Researcher: The target is a helix-turn-helix transcriptional regulator from Bacillales, and the binder is a nanobody. Residues are numbered sequentially along each chain shown, not by an antibody scheme.

Target sequence: MRKWAEVKTSIESISDDRKKELEYLVGIVTVIREKRKQLGWTQQELAEKAGLKQSAIARLEGAAAIPSSTTMFKVAIALGLKIKLVEQED

Starting nanobody, the first template: QVQLQESGGGLVQAGGSLRLSCAASGTIFSRNFEGWYRQAPGKEREFVAAIISPRILIYADSVKGRFTISRDNAKNTVYLQMNSLKPEDTAVYYCAVYEYGKGPGDVTKYWGQGTQVTVSS

Predicted complex (target, then binder):
Amino acid sequence: MRKWAEVKTSIESISDDRKKELEYLVGIVTVIREKRKQLGWTQQELAEKAGLKQSAIARLEGAAAIPSSTTMFKVAIALGLKIKLVEQED
Amino acid sequence: QVQLQESGGGLVQAGGSLRLSCAASGTIFSRNFEGWYRQAPGKEREFVAAIISPRILIYADSVKGRFTISRDNAKNTVYLQMNSLKPEDTAVYYCAVYEYGKGPGDVTKYWGQGTQVTVSS
């Protein structure tokens, strides 16, 4: 499992667009972690509800790697979250 | 130095609407996360909605389709439009702005004082 420092180093060797994508993912992960804790669920319990292995939740919440879109959506669904992409208006 | 001030709360009948505003004063160098949370009596604070830099919107399932989060960059203000309100939406609503640093644990969180929303049946 990659540590945050290793992911951050990869970001700095990559384009500015890639850095922005990872910043968005950190924001989503923050909501996911907060929601899981608010529900009183362990990472194992969230994994079971999302149809994932506990290790996938640990990697997601630790920002150790960029999760697949499938993983992110399964977790959001299990937590009762809806994610929308919108055109920037401001 | 940064202060967040919520407004727009109040008493409303079920089925009604309210629009909450969160105005920021002071300097926030990066607005990575802007959101709304709520806390009902005897319950823990729960997530309602957020804007993440500004192309991603996240909603709790319980409010999807009824609540809309938006931002007015010129006024440095975040809004929560709440339609089709239910008694279950009764809570103190808090505005939050997070600034992320260089690592995942490097987060500065700014919170408002809260505004009461009461939905009568």

Modeller: Structures and outcomes here are all computed, not measured, so any effect on binding is a prediction.

Researcher: The first variant carries two mutations, isoleucine 58 to glycine in CDR2 and proline 104 to alanine in CDR3. Ile58 sits against the target's Ile28, Val31, Leu81 and Ile83, and Pro104 touches the target's Trp4. Gain, loss or neutral?

Modeller: Loss, by prediction; the template stays. The variant's pose is too uncertain to list new contacts. Glycine has no side chain to fill a greasy pocket, which probably hurts, but the two mutations came together and the blame can't be divided.

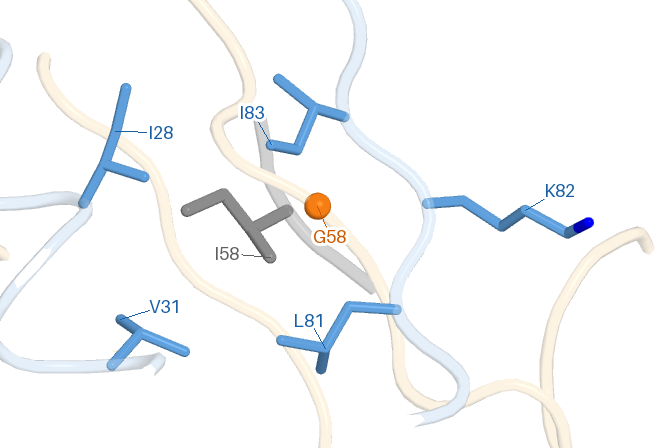
Isoleucine 58 to glycine, with the old side chain in gray, the new one in orange and the target's Ile28, Val31, Leu81, Lys82 and Ile83 in blue, laid onto the earlier design's pose. The close-ups each come from a single predicted structure, whose polar contacts are dashed; the discussion ignores those that don't recur across predictions.

Researcher: Next, serine 53 to asparagine in CDR2. Ser53 rests on the target's Tyr24. I'm tempted to drop this variant; would that mean missing a better binder?

Modeller: No, it is predicted to bind about the same, and the template is unchanged. The new contacts can't be read reliably here either. Both side chains are small and polar, which may be why little changes.

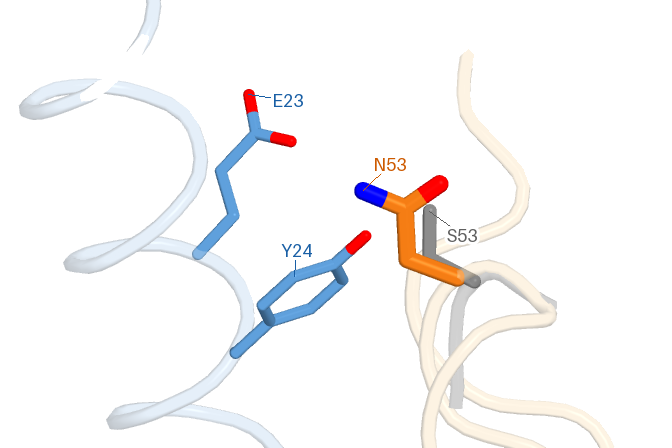
Serine 53 to asparagine, shown with the target's Glu23 and Tyr24.

Researcher: Valine 107 to leucine, in CDR3. Val107 has no lasting contact with the target. Does the variant lose or gain affinity relative to the template?

Modeller: Neither, as modelled, so the template stays. Leu107 makes no lasting contact either. One greasy side chain replaces another away from the interface, so a flat result is unsurprising.

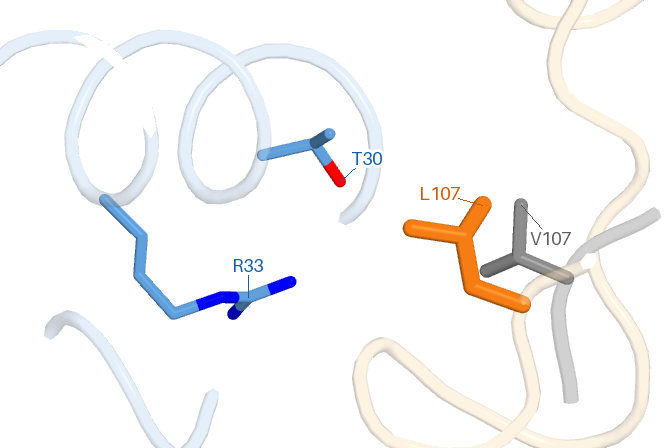
Valine 107 to leucine, shown with the target's Thr30 and Arg33.

Researcher: Another double variant: isoleucine 58 to glutamine and tyrosine 59 to aspartate. Ile58 has the hydrophobic contacts already described; Tyr59 pairs backbone to backbone with the target's Lys82 and lies against Lys84. Which direction does binding move?

Modeller: Downward, according to the prediction, and the template is kept. The new pose is not dependable enough to describe. A polar glutamine probably suits the greasy surroundings of position 58 poorly, though this pair alone can't show which mutation does the harm.

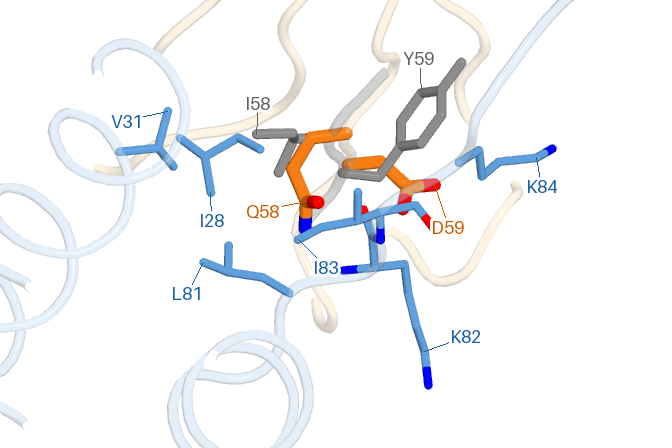
Isoleucine 58 to glutamine and tyrosine 59 to aspartate, laid onto the earlier design's pose, with the target's Ile28, Val31, Leu81, Lys82, Ile83 and Lys84.

Researcher: Isoleucine 52 to proline together with isoleucine 56 to valine, both in CDR2. Ile52 touches the target's Tyr24, Gly27 and Ile28; Ile56 touches Tyr24, Ile28 and Leu85. Does the pair make the binder stickier?

Modeller: Yes, far stickier by prediction, and this variant becomes the template. Pro52 keeps Gly27 and Ile28, and Val56 keeps Ile28. Binder Phe33 gains Gly27, while binder Pro54 loses Gln88. Proline's rigidity may help hold the loop in shape, but the pair doesn't reveal which mutation matters.

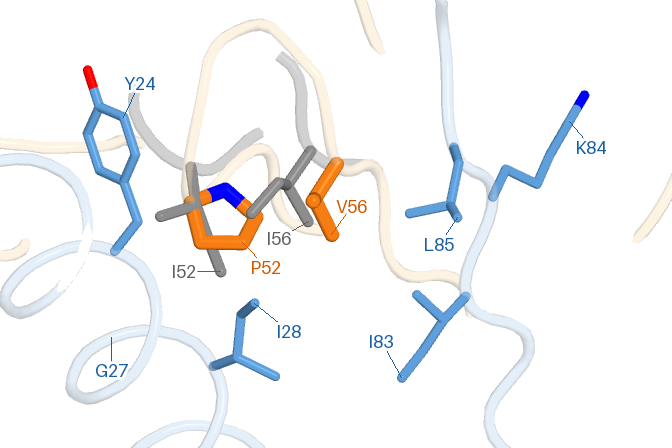
Isoleucine 52 to proline and isoleucine 56 to valine, shown with the target's Tyr24, Gly27, Ile28, Ile83, Lys84 and Leu85.

Researcher: On that template, arginine 31 to lysine in CDR1. Arg31 hydrogen-bonds to the target's Tyr24 and lies against it. How well does the variant bind?

Modeller: Probably about as well as before, so the template stays. Yet Lys31 finds no lasting contact, and binder Tyr37 and Tyr98 both lose their hydrogen bonds to the target's Glu34. Those losses would suggest a decline; the contacts don't explain why none is predicted.

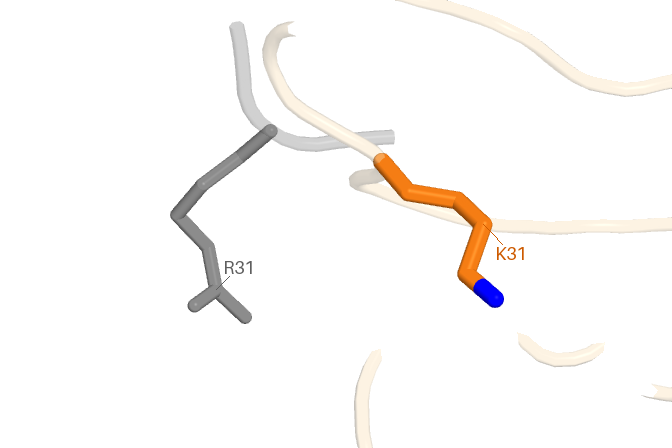
Arginine 31 to lysine, with the old binder laid onto the new pose and no target residue close enough to be drawn.

Researcher: Leucine 57 to tryptophan, in CDR2. Leu57 pairs through its backbone with the target's Lys84 and touches Lys84 and Val86. Gain, loss or neutral?

Modeller: Loss, in the model's estimate; the template is retained. Trp57 keeps the backbone pairing and both contacts, but neighbouring Ile58 lets go of the target's Ile83. The much larger side chain may disturb its surroundings.

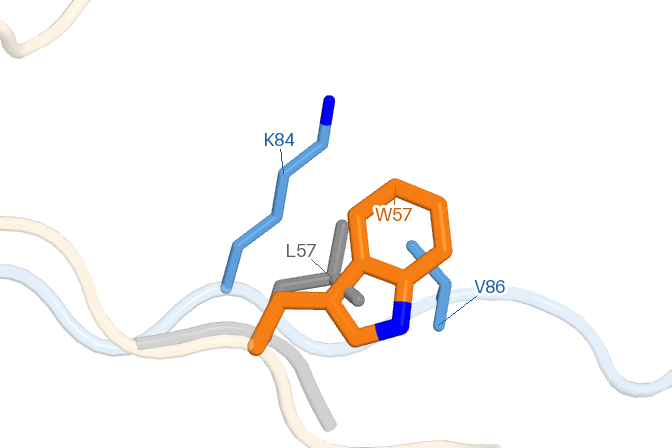
Leucine 57 to tryptophan, shown with the target's Lys84 and Val86.

Researcher: Proline 104 to isoleucine, in CDR3. In the current template Pro104 has no lasting target contact. Could this one be dropped without missing a better binder?

Modeller: No, keep it; it is predicted to bind far better and becomes the template. Ile104 now reaches the target's Ile11, although binder Ile58 loses Ile83. A greasy side chain meeting another is a plausible source of the gain.

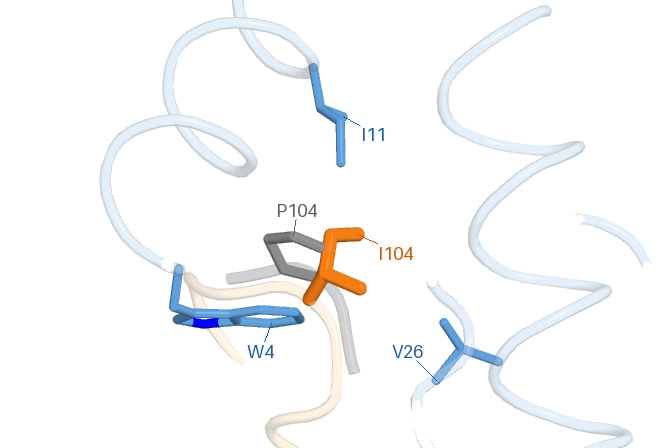
Proline 104 to isoleucine, shown with the target's Trp4, Ile11 and Val26.

Researcher: Lysine 102 to glycine, also in CDR3. Lys102 has no lasting contact with the target. Is affinity lost or gained?

Modeller: Lost, and by a wide margin in the prediction, so the template stands. Gly102 touches nothing lasting either, but binder Arg31 loses its salt bridge with the target's Glu23. Glycine is very flexible and may loosen the loop; the direct contacts at 102 don't explain the drop.

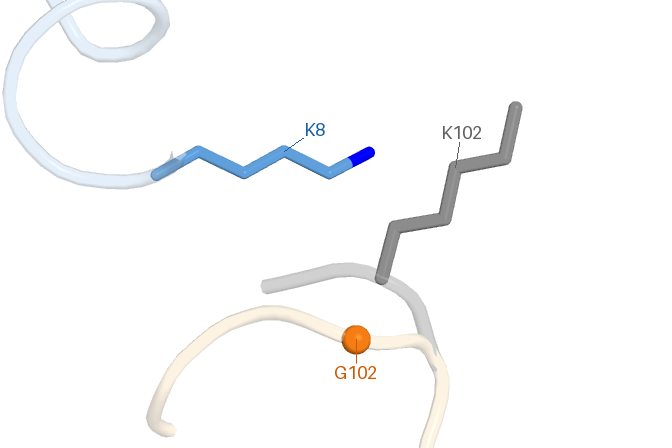
Lysine 102 to glycine, shown with the target's Lys8.

Researcher: Tyrosine 100 to arginine. Tyr100, in CDR3, hydrogen-bonds through its side chain to the backbone of the target's Glu23 and touches Glu23 and Val26. Which way does binding go?

Modeller: Upward, by prediction, and this variant is the new template. Arg100 keeps the hydrogen bond and the Glu23 contact but gives up Val26. Binder Ile104 gains Lys19 and Glu23, while Phe33 loses Val31. A positive charge beside acidic Glu23 probably helps.

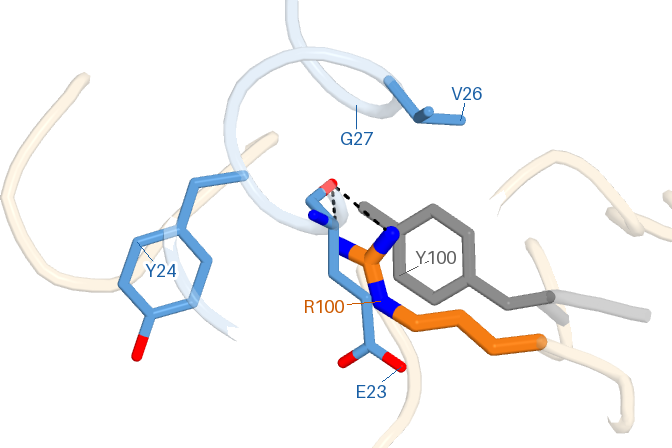
Tyrosine 100 to arginine, shown with the target's Glu23, Tyr24, Val26 and Gly27.

Researcher: Same position: arginine 100 to asparagine. Arg100 has the hydrogen bond and contact at Glu23 just described. Is the result stickier?

Modeller: No, far less sticky in the prediction; Arg100 stays in the template. Asn100 only grazes the target's Glu23 and Val26. Binder Arg31 loses its salt bridge with Glu23, and Ile104 loses Lys19 and Leu22, though Phe33 regains Val31. Asparagine is shorter and uncharged, so it likely can't replace arginine beside Glu23.

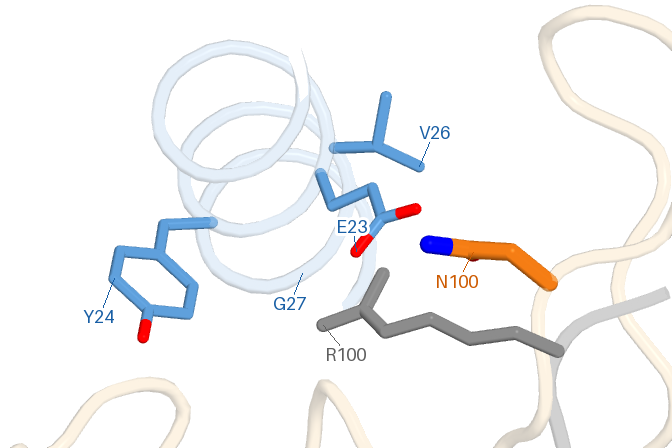
Arginine 100 to asparagine, shown with the target's Glu23, Tyr24, Val26 and Gly27.

Researcher: Valine 56 to threonine with tyrosine 59 to aspartate. Val56 touches the target's Ile28, and Tyr59 pairs through its backbone with Lys82. How well does this double variant bind?

Modeller: Probably about as well as before; the template doesn't change. Thr56 keeps Ile28. Asp59 keeps the backbone pairing and adds a salt bridge with the target's Lys84. Binder Ile58 gains Ile28 and Ile83, but Leu57 loses Lys84 and Lys64 loses Lys82. These gains and losses may roughly cancel.

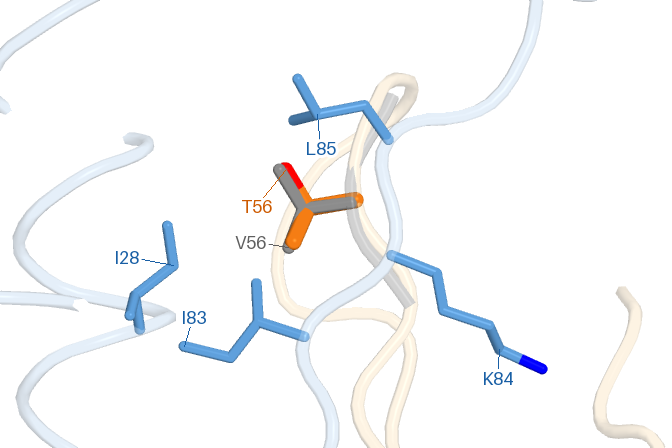
Valine 56 to threonine, from the double variant, shown with the target's Ile28, Ile83, Lys84 and Leu85.

Researcher: And valine 56 to threonine alone, starting from the same Ile28 contact?

Modeller: Neutral, as predicted, with the template unchanged. Thr56 still touches Ile28. The two side chains are similar in size, which probably lets one stand in for the other.

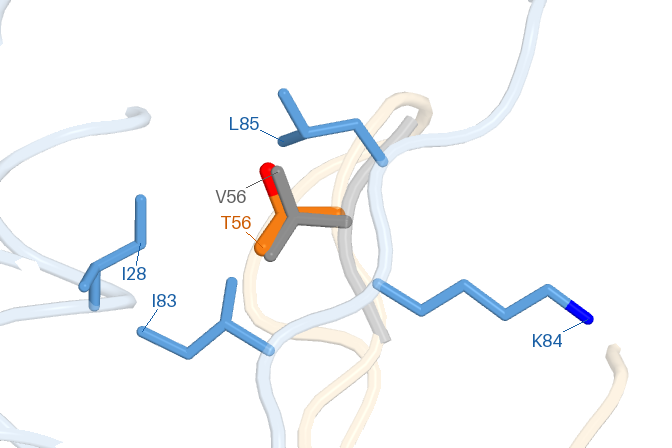
Valine 56 to threonine as a single mutation, shown with the target's Ile28, Ile83, Lys84 and Leu85.

Researcher: Proline 54 to valine, in CDR2. Pro54 lies against the target's Tyr24. Would dropping it cost us a better binder?

Modeller: No, drop it; binding is predicted to fall a long way, and the template keeps Pro54. Val54 has only slight contact with Tyr24 and Val86, and binder Ile104 loses Lys19 and Glu23. Proline's rigid ring probably suits the aromatic Tyr24 better.

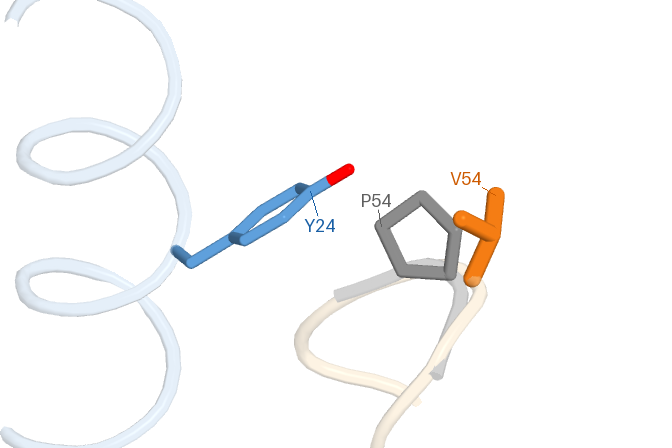
Proline 54 to valine, shown with the target's Tyr24.

Researcher: Serine 53 to asparagine returns, now with tyrosine 98 to lysine in CDR3. Ser53 touches Tyr24; Tyr98 touches the target's Thr30 and Glu34 and hydrogen-bonds to Glu34. Affinity lost or gained?

Modeller: Lost, heavily, in the prediction; the template stays. Asn53 touches Tyr24 and hydrogen-bonds to its backbone, and Lys98 keeps Thr30 and forms a salt bridge with Glu34. Elsewhere, Arg100 loses its hydrogen bond to Glu23. Since serine 53 to asparagine alone was neutral in the starting design, losing the aromatic Tyr98 is the likelier problem, but that isn't isolated.

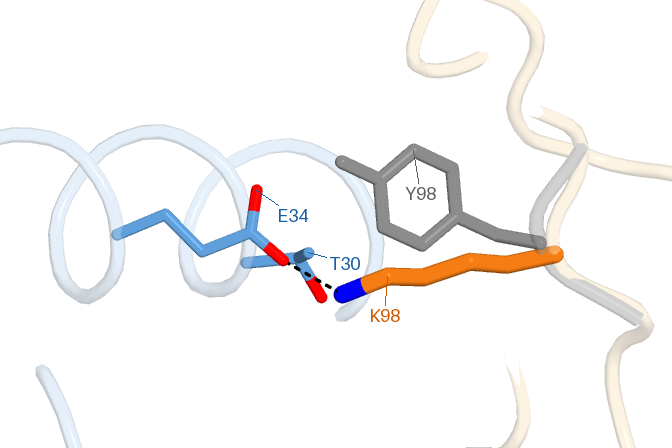
Tyrosine 98 to lysine, shown with the target's Thr30 and Glu34.

Researcher: Valine 56 back to isoleucine. Val56 still touches Ile28. Which direction?

Modeller: Nowhere; predicted binding stays flat, and so does the template. Ile56 touches Ile28 and adds Leu85, with no visible benefit. This position seems tolerant of small changes in size, which hints that proline 52 contributed most of the earlier paired gain.

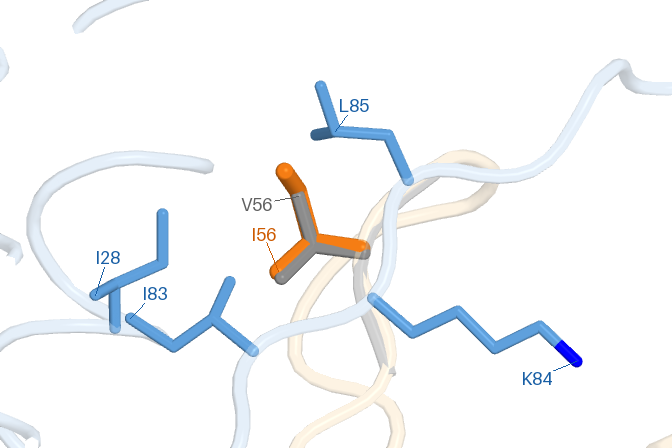
Valine 56 to isoleucine, shown with the target's Ile28, Ile83, Lys84 and Leu85.

Researcher: Phenylalanine 33 to leucine, in CDR1. Phe33 touches the target's Gly27 and Thr30. Does leucine make the binder stickier?

Modeller: No, much less sticky by prediction, so the template remains. Leu33 keeps both contacts and adds Val31, but binder Ile104 loses Lys19. Contact partners alone don't explain so large a fall; the missing aromatic ring is a likely factor.

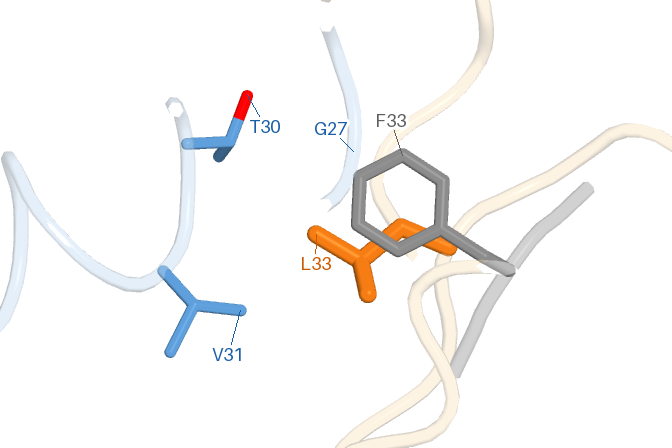
Phenylalanine 33 to leucine, shown with the target's Gly27, Thr30 and Val31.

Researcher: Which design is the overall best, then?

Modeller: The template carrying proline 52, valine 56, arginine 100 and isoleucine 104, predicted to bind far better than the start.

Best design: QVQLQESGGGLVQAGGSLRLSCAASGTIFSRNFEGWYRQAPGKEREFVAAIPSPRVLIYADSVKGRFTISRDNAKNTVYLQMNSLKPEDTAVYYCAVYERGKGIGDVTKYWGQGTQVTVSS

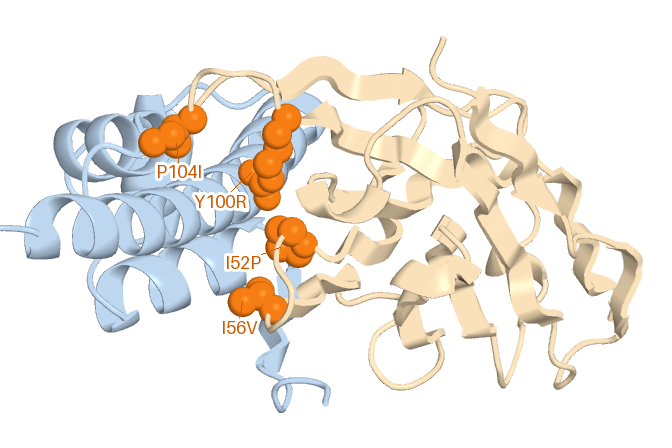
The whole final complex, with the target in pale blue, the binder in pale orange and the side chains that differ from the start as orange spheres.

Researcher: What does this target want from a binder?

Modeller: The predictions favor a greasy, well-shaped CDR2 over the target's Tyr24, Gly27 and Ile28. Proline suits position 54, and probably 52. Position 56 accepts valine, threonine or isoleucine. Position 58 probably needs a greasy side chain: both variants that replaced isoleucine declined, though each carried a second mutation. At 57, leucine is favored over bulky tryptophan.

CDR1 and CDR3 cover the neighbouring helix surface. Keep phenylalanine at 33 and, more tentatively, tyrosine at 98. Arginine at 100 suits acidic Glu23, where asparagine does badly. Isoleucine at 104 is favored over proline and finally rests on Lys19, Leu22 and Glu23. Keep lysine 102 rather than glycine, even without a direct contact.

Backbone pairing by binder residues 55, 57, 59 and 61 with the target's strand and adjoining loops runs through the final model, as do salt bridges from Asp61 to Lys82 and Lys109 to Glu34. Those two charged residues were never varied, so their importance is untested. Above all, avoid trading a well-fitted greasy or aromatic side chain for a polar one, or assuming that a residue without contacts is free to change.